Scientist: The target is RNA polymerase sigma-70 factor from Sphingobacterium: MKSENTIIVDFKTPNDFEVLYGNTSEQLFNIIFKQVRDHAITEELVQNIYLRLWERRFEIQLSIPIQHYLNRAAKLAALDYLKTNNRRNIHLKQLYIEQEESDNVTEKTVFFRDLKKRIHAITDQLPPKCRTVFVMSREQGLNTRTISQRLSIAEKTVEAHLTKALKAIKNSIDRKI

The starting minibinder is: GLSAEEQEQEYNDFANYFYDLQMDLNQLSLDEGEITPEEFERNAERYKQIRMRMKQVGYTRKARAAAQ

Predicted structure:
Amino acid sequence: MKSENTIIVDFKTPNDFEVLYGNTSEQLFNIIFKQVRDHAITEELVQNIYLRLWERRFEIQLSIPIQHYLNRAAKLAALDYLKTNNRRNIHLKQLYIEQEESDNVTEKTVFFRDLKKRIHAITDQLPPKCRTVFVMSREQGLNTRTISQRLSIAEKTVEAHLTKALKAIKNSIDRKI
Amino acid sequence: GLSAEEQEQEYNDFANYFYDLQMDLNQLSLDEGEITPEEFERNAERYKQIRMRMKQVGYTRKARAAAQ
Repeated sequence: MKSENTIIVDFKTPNDFEVLYGNTSEQLFNIIFKQVRDHAITEELVQNIYLRLWERRFEIQLSIPIQHYLNRAAKLAALDYLKTNNRRNIHLKQLYIEQEESDNVTEKTVFFRDLKKRIHAITDQLPPKCRTVFVMSREQGLNTRTISQRLSIAEKTVEAHLTKALKAIKNSIDRKI
Repeated sequence: GLSAEEQEQEYNDFANYFYDLQMDLNQLSLDEGEITPEEFERNAERYKQIRMRMKQVGYTRKARAAAQ
């Protein structure tokens, strides 16, 4: 961050807004592009951020530096785009993007709950024992030996059920790491 | 809704759940020859870092709520 530490830039006049855009837009583009990886979409999202800022310029009262506000808006725009467009690029890198602000915890939690629900829907289609083993292993944290003892089946049978469940999940999720 | 302590616990539970799941998928990919041992280790380190960051976010949320 190029910071003379809390430079307050007025954005309510056309000249001040143009200076703000020139000083900040490249960083916003890079923040969004890192996640979206599409130049035209990234450019559209950046433009929408500044359009909303201009439209609301007389209503917005900032308690944080404008650069921090814009960076947060860029991160949220990228996340909203990926979520709204149902792109199955569930990138665990998105977790690293959101560390800078506490408000991002709530949005990360909603995202992870949705992902868990999608996995649960896949496992609901499994044979009952396969689903039971998966839940015991991955949601309850039980190891293979404990599951084997509780269900009175061989440890190899537990492993086979887990493998079948994991293959179903893998085939249904386009996972990019 | 949930108290700050309950939200932290939910976030920690998500972090552990996805770490375990991602490690299982990582192992399956290794076993099927889709990734190399080097890729497996890089992925494992990445998942460990993600889990630690998720838990830190949950802790920070709880600490901020307690300060209010």

None of these binders has been made or tested; structures and binding effects alike are predictions.

How does D24E alter the way the binder recognises the target?

Colleague: Predicted recognition worsens, so the start remains the working design. The change lengthens an acidic side chain in the binder's first helix. Neither version has a reliable placement on the target, so contacts cannot explain the loss.

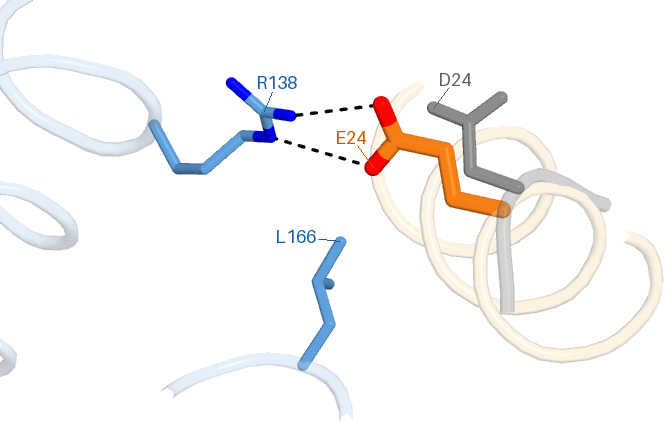
D24E near target R138 and L166, with the old side chain gray, the new one orange and target residues blue. The close-ups each come from a single predicted structure, whose polar contacts are dashed; only those that persist from model to model count as bonds in the text.

Scientist: What happens to affinity when Y17W is introduced?

Colleague: Predicted affinity holds steady, and Y17 stays. Tryptophan offers a larger aromatic surface on the first helix, but the binder's position remains uncertain with either ring.

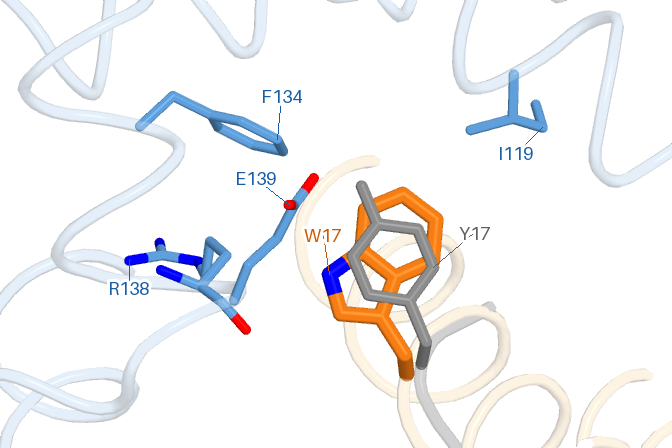
Y17W with target I119, F134, R138 and E139.

Scientist: In the model, does E32F tighten or loosen the complex?

Colleague: It loosens the modelled complex, so we keep E32. A negative charge gives way to a hydrophobic ring, but without a trustworthy arrangement for either design, the cause is unclear.

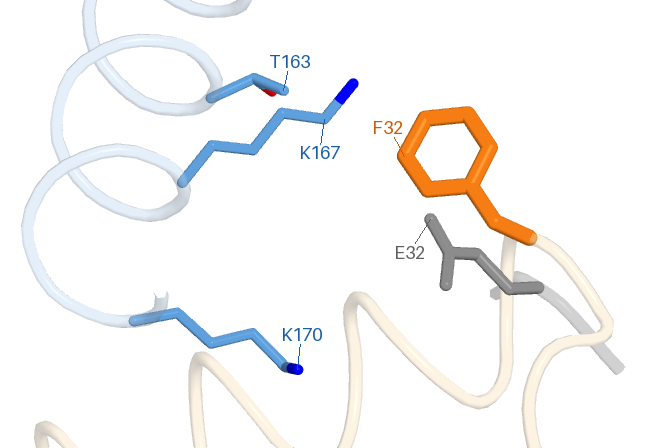
E32F beside target T163, K167 and K170.

Scientist: Does Q22M cost us anything in binding?

Colleague: No, it gains predicted binding and becomes the working design. The previously unsettled binder now takes a defined position, with M22 in its first helix resting against target I173. Methionine's flexible, nonpolar side chain probably suits that isoleucine better than glutamine's polar amide does.

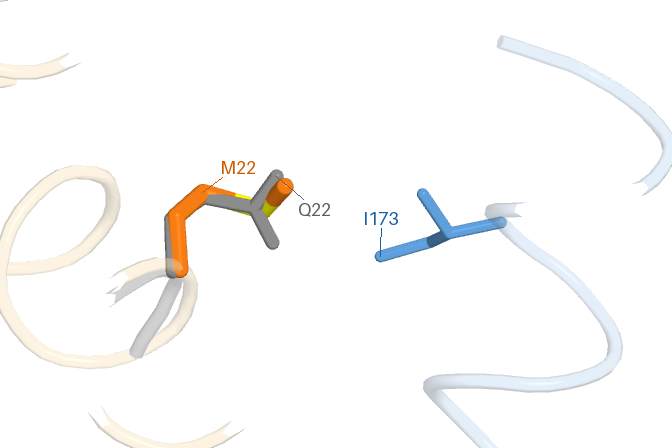
Q22M next to target I173.

Scientist: Is the R42K variant a stronger binder than the working design?

Colleague: No, it is predicted to be equivalent, and R42 stays. Neither basic side chain at this second-helix position touches the target consistently. The binder shifts, losing its E10 salt bridge to target K116 and its R61 contact with target V105, at no evident cost.

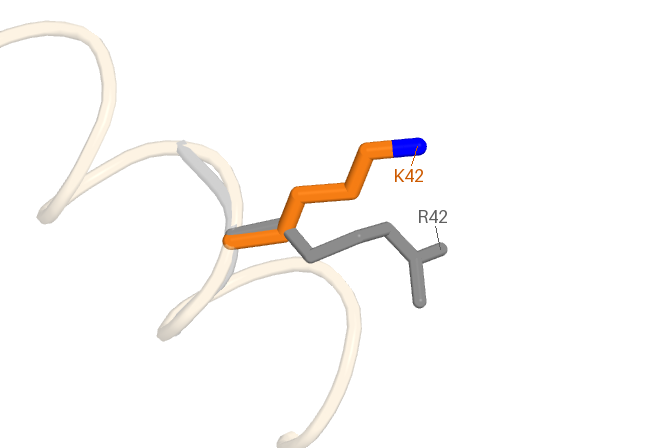
R42K, with no target residue close enough to show.

Scientist: Is binding enhanced by R53E?

Colleague: Yes, predicted binding is enhanced, and R53E joins Q22M in the working design. In the second helix, R53 lies against target Y96, whereas E53 meets target F112 as the binder moves. The bridge from binder E10 to target K116 is lost. A negative charge may suit a target stretch carrying K108, R113 and K116, although E53 forms no salt bridge here.

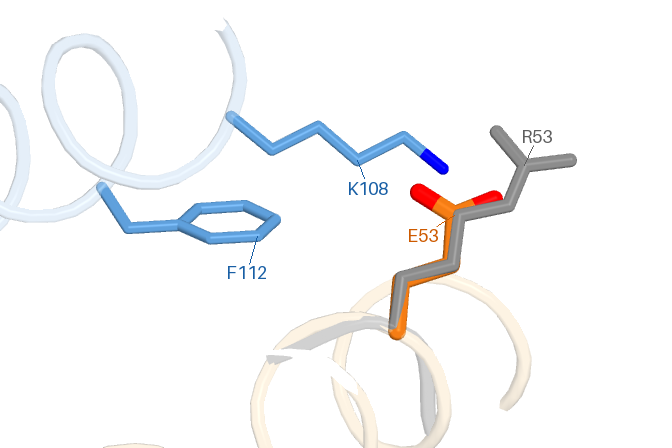
R53E with target K108 and F112.

Scientist: How does I50V alter recognition of the target?

Colleague: Predicted recognition is unchanged, so I50 stays. The binder shifts, but both side chains only graze target F112 from the second helix, which may be why losing a carbon matters little.

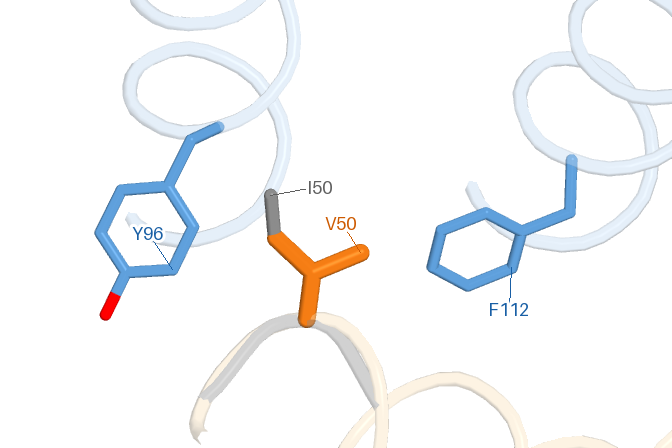
I50V near target Y96 and F112.

Scientist: What happens to affinity with R64L?

Colleague: Computed affinity holds steady, and we keep R64. Near the end of the second helix, arginine leans on target V105, while leucine meets target S102. Binder E32 also gains a salt bridge to target K170, but these differences bring no net advantage.

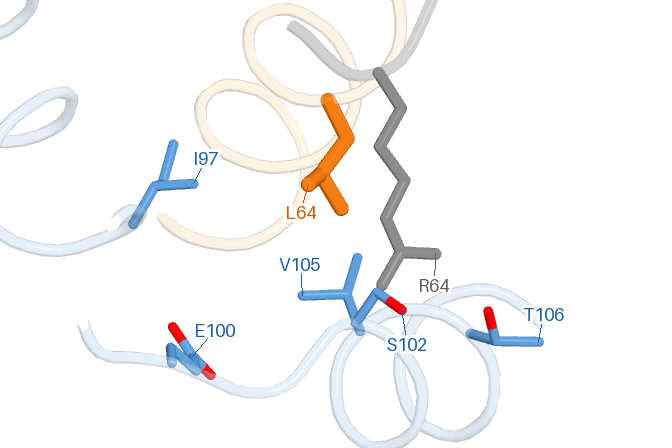
R64L among target I97, E100, S102, V105 and T106.

Scientist: Does M54D tighten or loosen the modelled complex?

Colleague: It loosens the modelled complex greatly, so M54 stays. This second-helix methionine sits against target F112. Aspartate instead forms a hydrogen bond to target Y96 and a salt bridge to target K108. The binder moves, bringing its E10 to target R113 and its Y11 to target K108 and F112. Meanwhile, binder F14 and F18 leave target I119, and binder Y17 leaves target F134. The new polar links apparently cannot repay that lost hydrophobic packing.

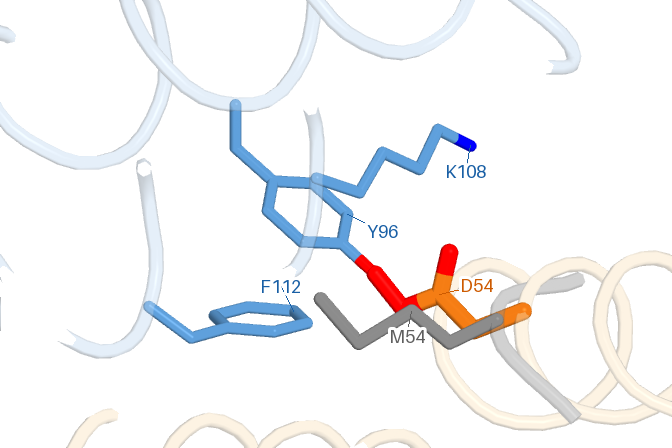
M54D with target Y96, K108 and F112.

Scientist: Does Y11F cost us any binding?

Colleague: No, it gains predicted binding and is carried forward. In the first helix, tyrosine only brushes target T109, while phenylalanine settles against both T109 and F112. Removing the hydroxyl plausibly lets the ring fit a largely nonpolar patch. The accompanying shift gives binder Q7 a hydrogen bond to target R113, and brings binder R61 close to that same positive residue.

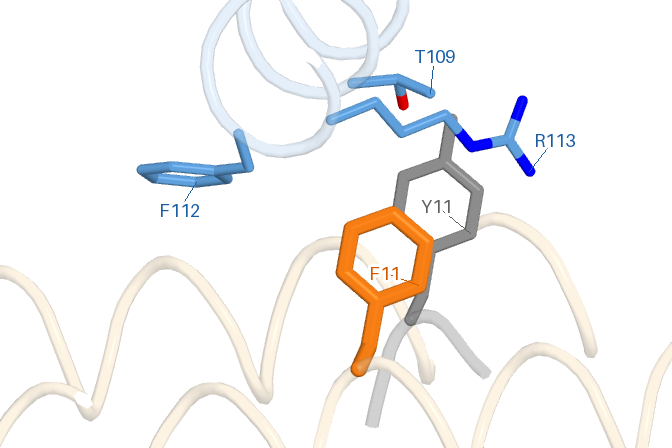
Y11F beside target T109, F112 and R113.

Scientist: Is the R61I variant stronger than the working design?

Colleague: Yes, it is predicted to be stronger and becomes the working design. From the second helix, R61 contacts target V105 and T109 but sits near the like charge of target R113. Isoleucine merely skims T109, yet as the binder moves, target R113 gains a salt bridge with binder E10 and contact with binder F11. The benefit probably comes from relieving repulsion more than from isoleucine's own packing.

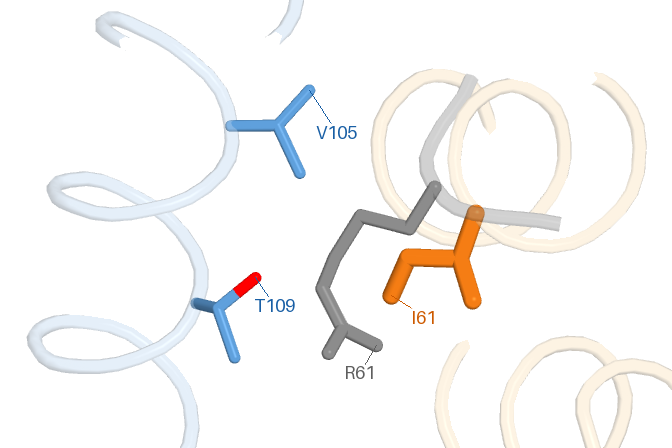
R61I near target V105 and T109.

Scientist: Is binding enhanced by L25I?

Colleague: No, predicted binding is essentially unaltered, and L25 stays. Both isomers reach target L166 and K170 from the first helix, with isoleucine adding I169. After a shift, binder L21, L28 and S29 gain contacts with target I119, T163 and K170, respectively. However, binder Y17 loses its packing against target E139, and binder L28 leaves target K170. The exchanges seem to cancel.

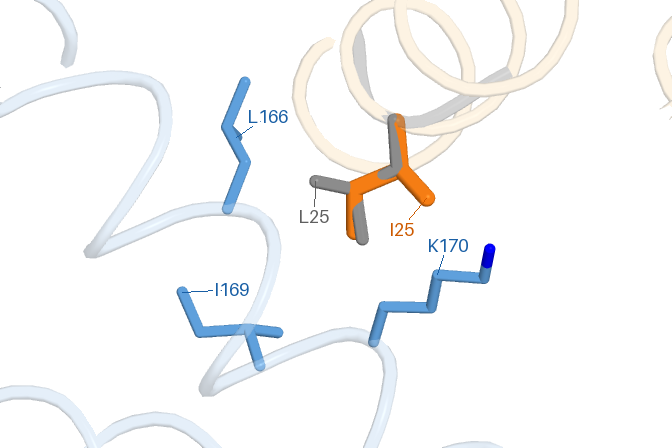
L25I with target L166, I169 and K170.

Scientist: How does L28G alter recognition?

Colleague: Predicted recognition worsens sharply, so we keep L28. This first-helix leucine nestles against target L166, K167 and K170, where the lysines' hydrocarbon stems can offer nonpolar surface. Glycine makes no lasting contact, and the shifted binder's new hydrogen bond from S29 to target K170 does not compensate. Lost packing is the likely cause, and glycine may also destabilise the helix.

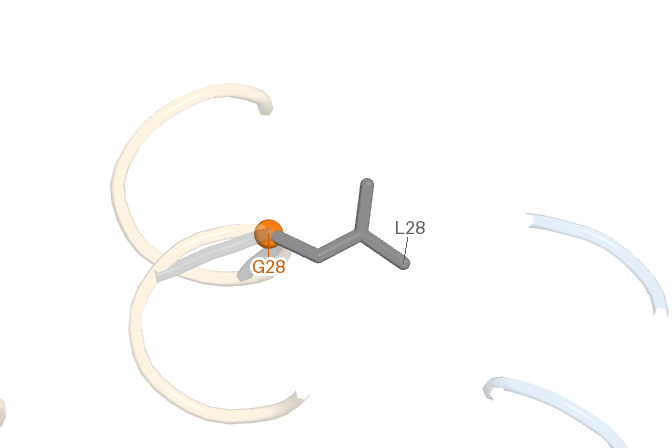
L28G, with no target residue near enough to draw.

Scientist: What happens to affinity when R42W goes in?

Colleague: Expected affinity holds steady, and R42 stays. Although the binder shifts, tryptophan finds no stable target contact, just like arginine and lysine. This position appears to lie outside the interface.

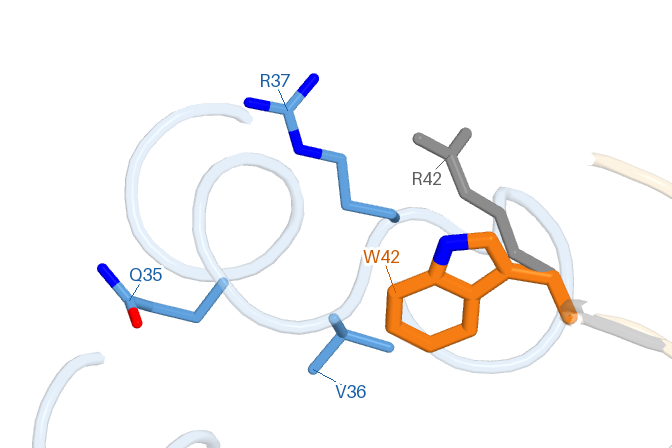
R42W with target Q35, V36 and R37.

Scientist: In the model, does L28F tighten or loosen the complex?

Colleague: It loosens the modelled complex, so L28 stays. Phenylalanine keeps target K167 and adds T163, but gives up leucine's contacts with L166 and K170. The binder moves, and its D20 and L21 reach target R138. Binder Y17 and D24 lose packing against target E139 and L166, respectively, and binder E32 loses its bridge to target K167. Taken with glycine, this suggests the site needs leucine's shape as well as hydrophobic bulk.

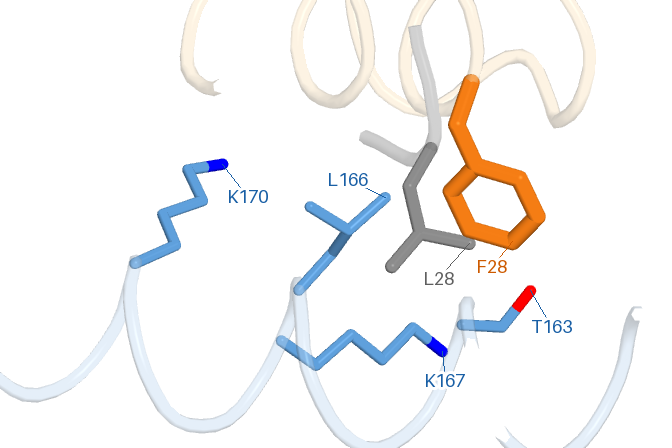
L28F among target T163, L166, K167 and K170.

Scientist: Does L21M cost us anything in binding?

Colleague: Yes, some predicted binding is lost, and we keep L21. Leucine contacts target F134 and I169 from the first helix. Methionine retains I169 but trades F134 for I119 and R138. In the shifted complex, binder F18 gains target I177 and binder L28 gains target T163, but L28 leaves target L166 and K170, and binder D24 also leaves L166. The longer, unbranched side chain may unseat its neighbours.

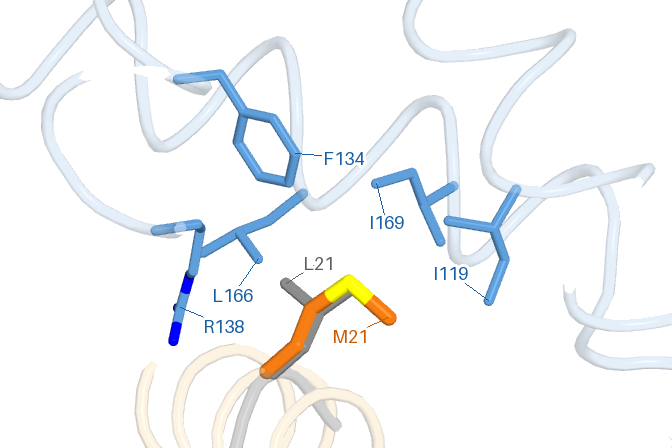
L21M with target I119, F134, R138, L166 and I169.

Scientist: Is the Q49N variant a stronger binder than the working design?

Colleague: No, the prediction is equivalent, so Q49 stays. Neither amide holds on to the target from this second-helix position. A shift lets binder E53 form a salt bridge with target K108, without a discernible benefit.

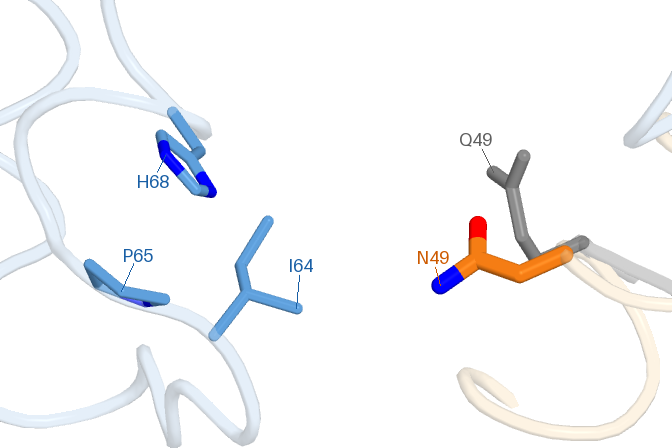
Q49N with target I64, P65 and H68.

Scientist: Is binding enhanced by E45K?

Colleague: No, computed binding is essentially unaltered, and E45 stays. The binder shifts, but neither side chain engages the target steadily, which probably explains why this second-helix site tolerates a charge reversal.

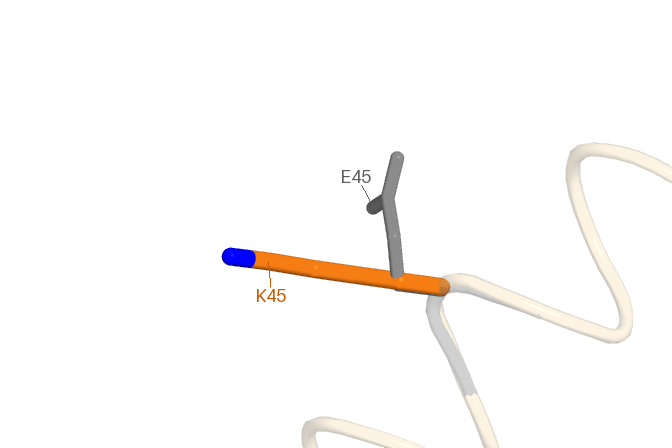
E45K, with no target residue within drawing distance.

Scientist: Which design comes out best overall?

Colleague: Q22M+R53E+Y11F+R61I, which has a confidently modelled interface and is predicted to bind far better than the start: GLSAEEQEQEFNDFANYFYDLMMDLNQLSLDEGEITPEEFERNAERYKQIRMEMKQVGYTIKARAAAQ

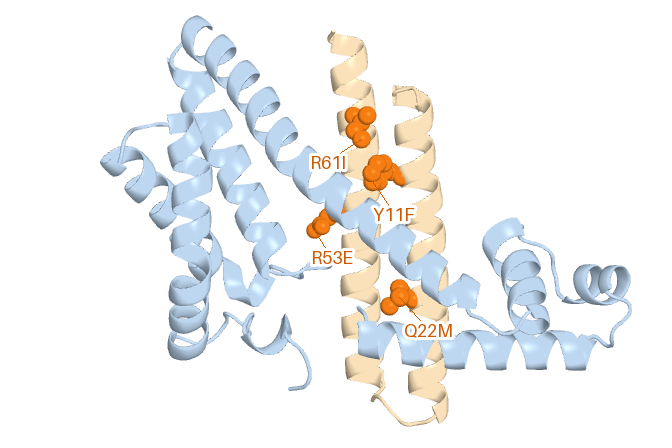
The whole complex, with the target pale blue, the binder pale orange and the Q22M+R53E+Y11F+R61I side chains as orange spheres.

Scientist: What does this target want from a binder?

Colleague: The predictions favor a long hydrophobic face on the first helix. Binder F11, F14, Y17 and F18 lay aromatic rings across target F112, L115, I119 and F134, with phenylalanine preferred to tyrosine at 11. Binder L21, M22, L25 and L28 continue across target L166, I169, K170 and I173. Leucine is favored at 21 and 28 and methionine at 22, while 25 accepts leucine or isoleucine. From the second helix, nonpolar M54 and V57 cover target F112.

Around that face, the predictions favor acidic partners for the target's positive charges. Binder E10 pairs with target R113 and K116, binder D24 with target R138, and binder E32 with target K167 and K170. Glutamate at 53 and isoleucine at 61 both fare better than arginine, while the changes tried at 42, 45, 49, 50 and 64 matter little.

Above all, the predictions argue against putting aspartate at binder position 54 or stripping the side chain from 28. They also disfavor phenylalanine at 28 or 32, methionine at 21 and a longer acid at 24.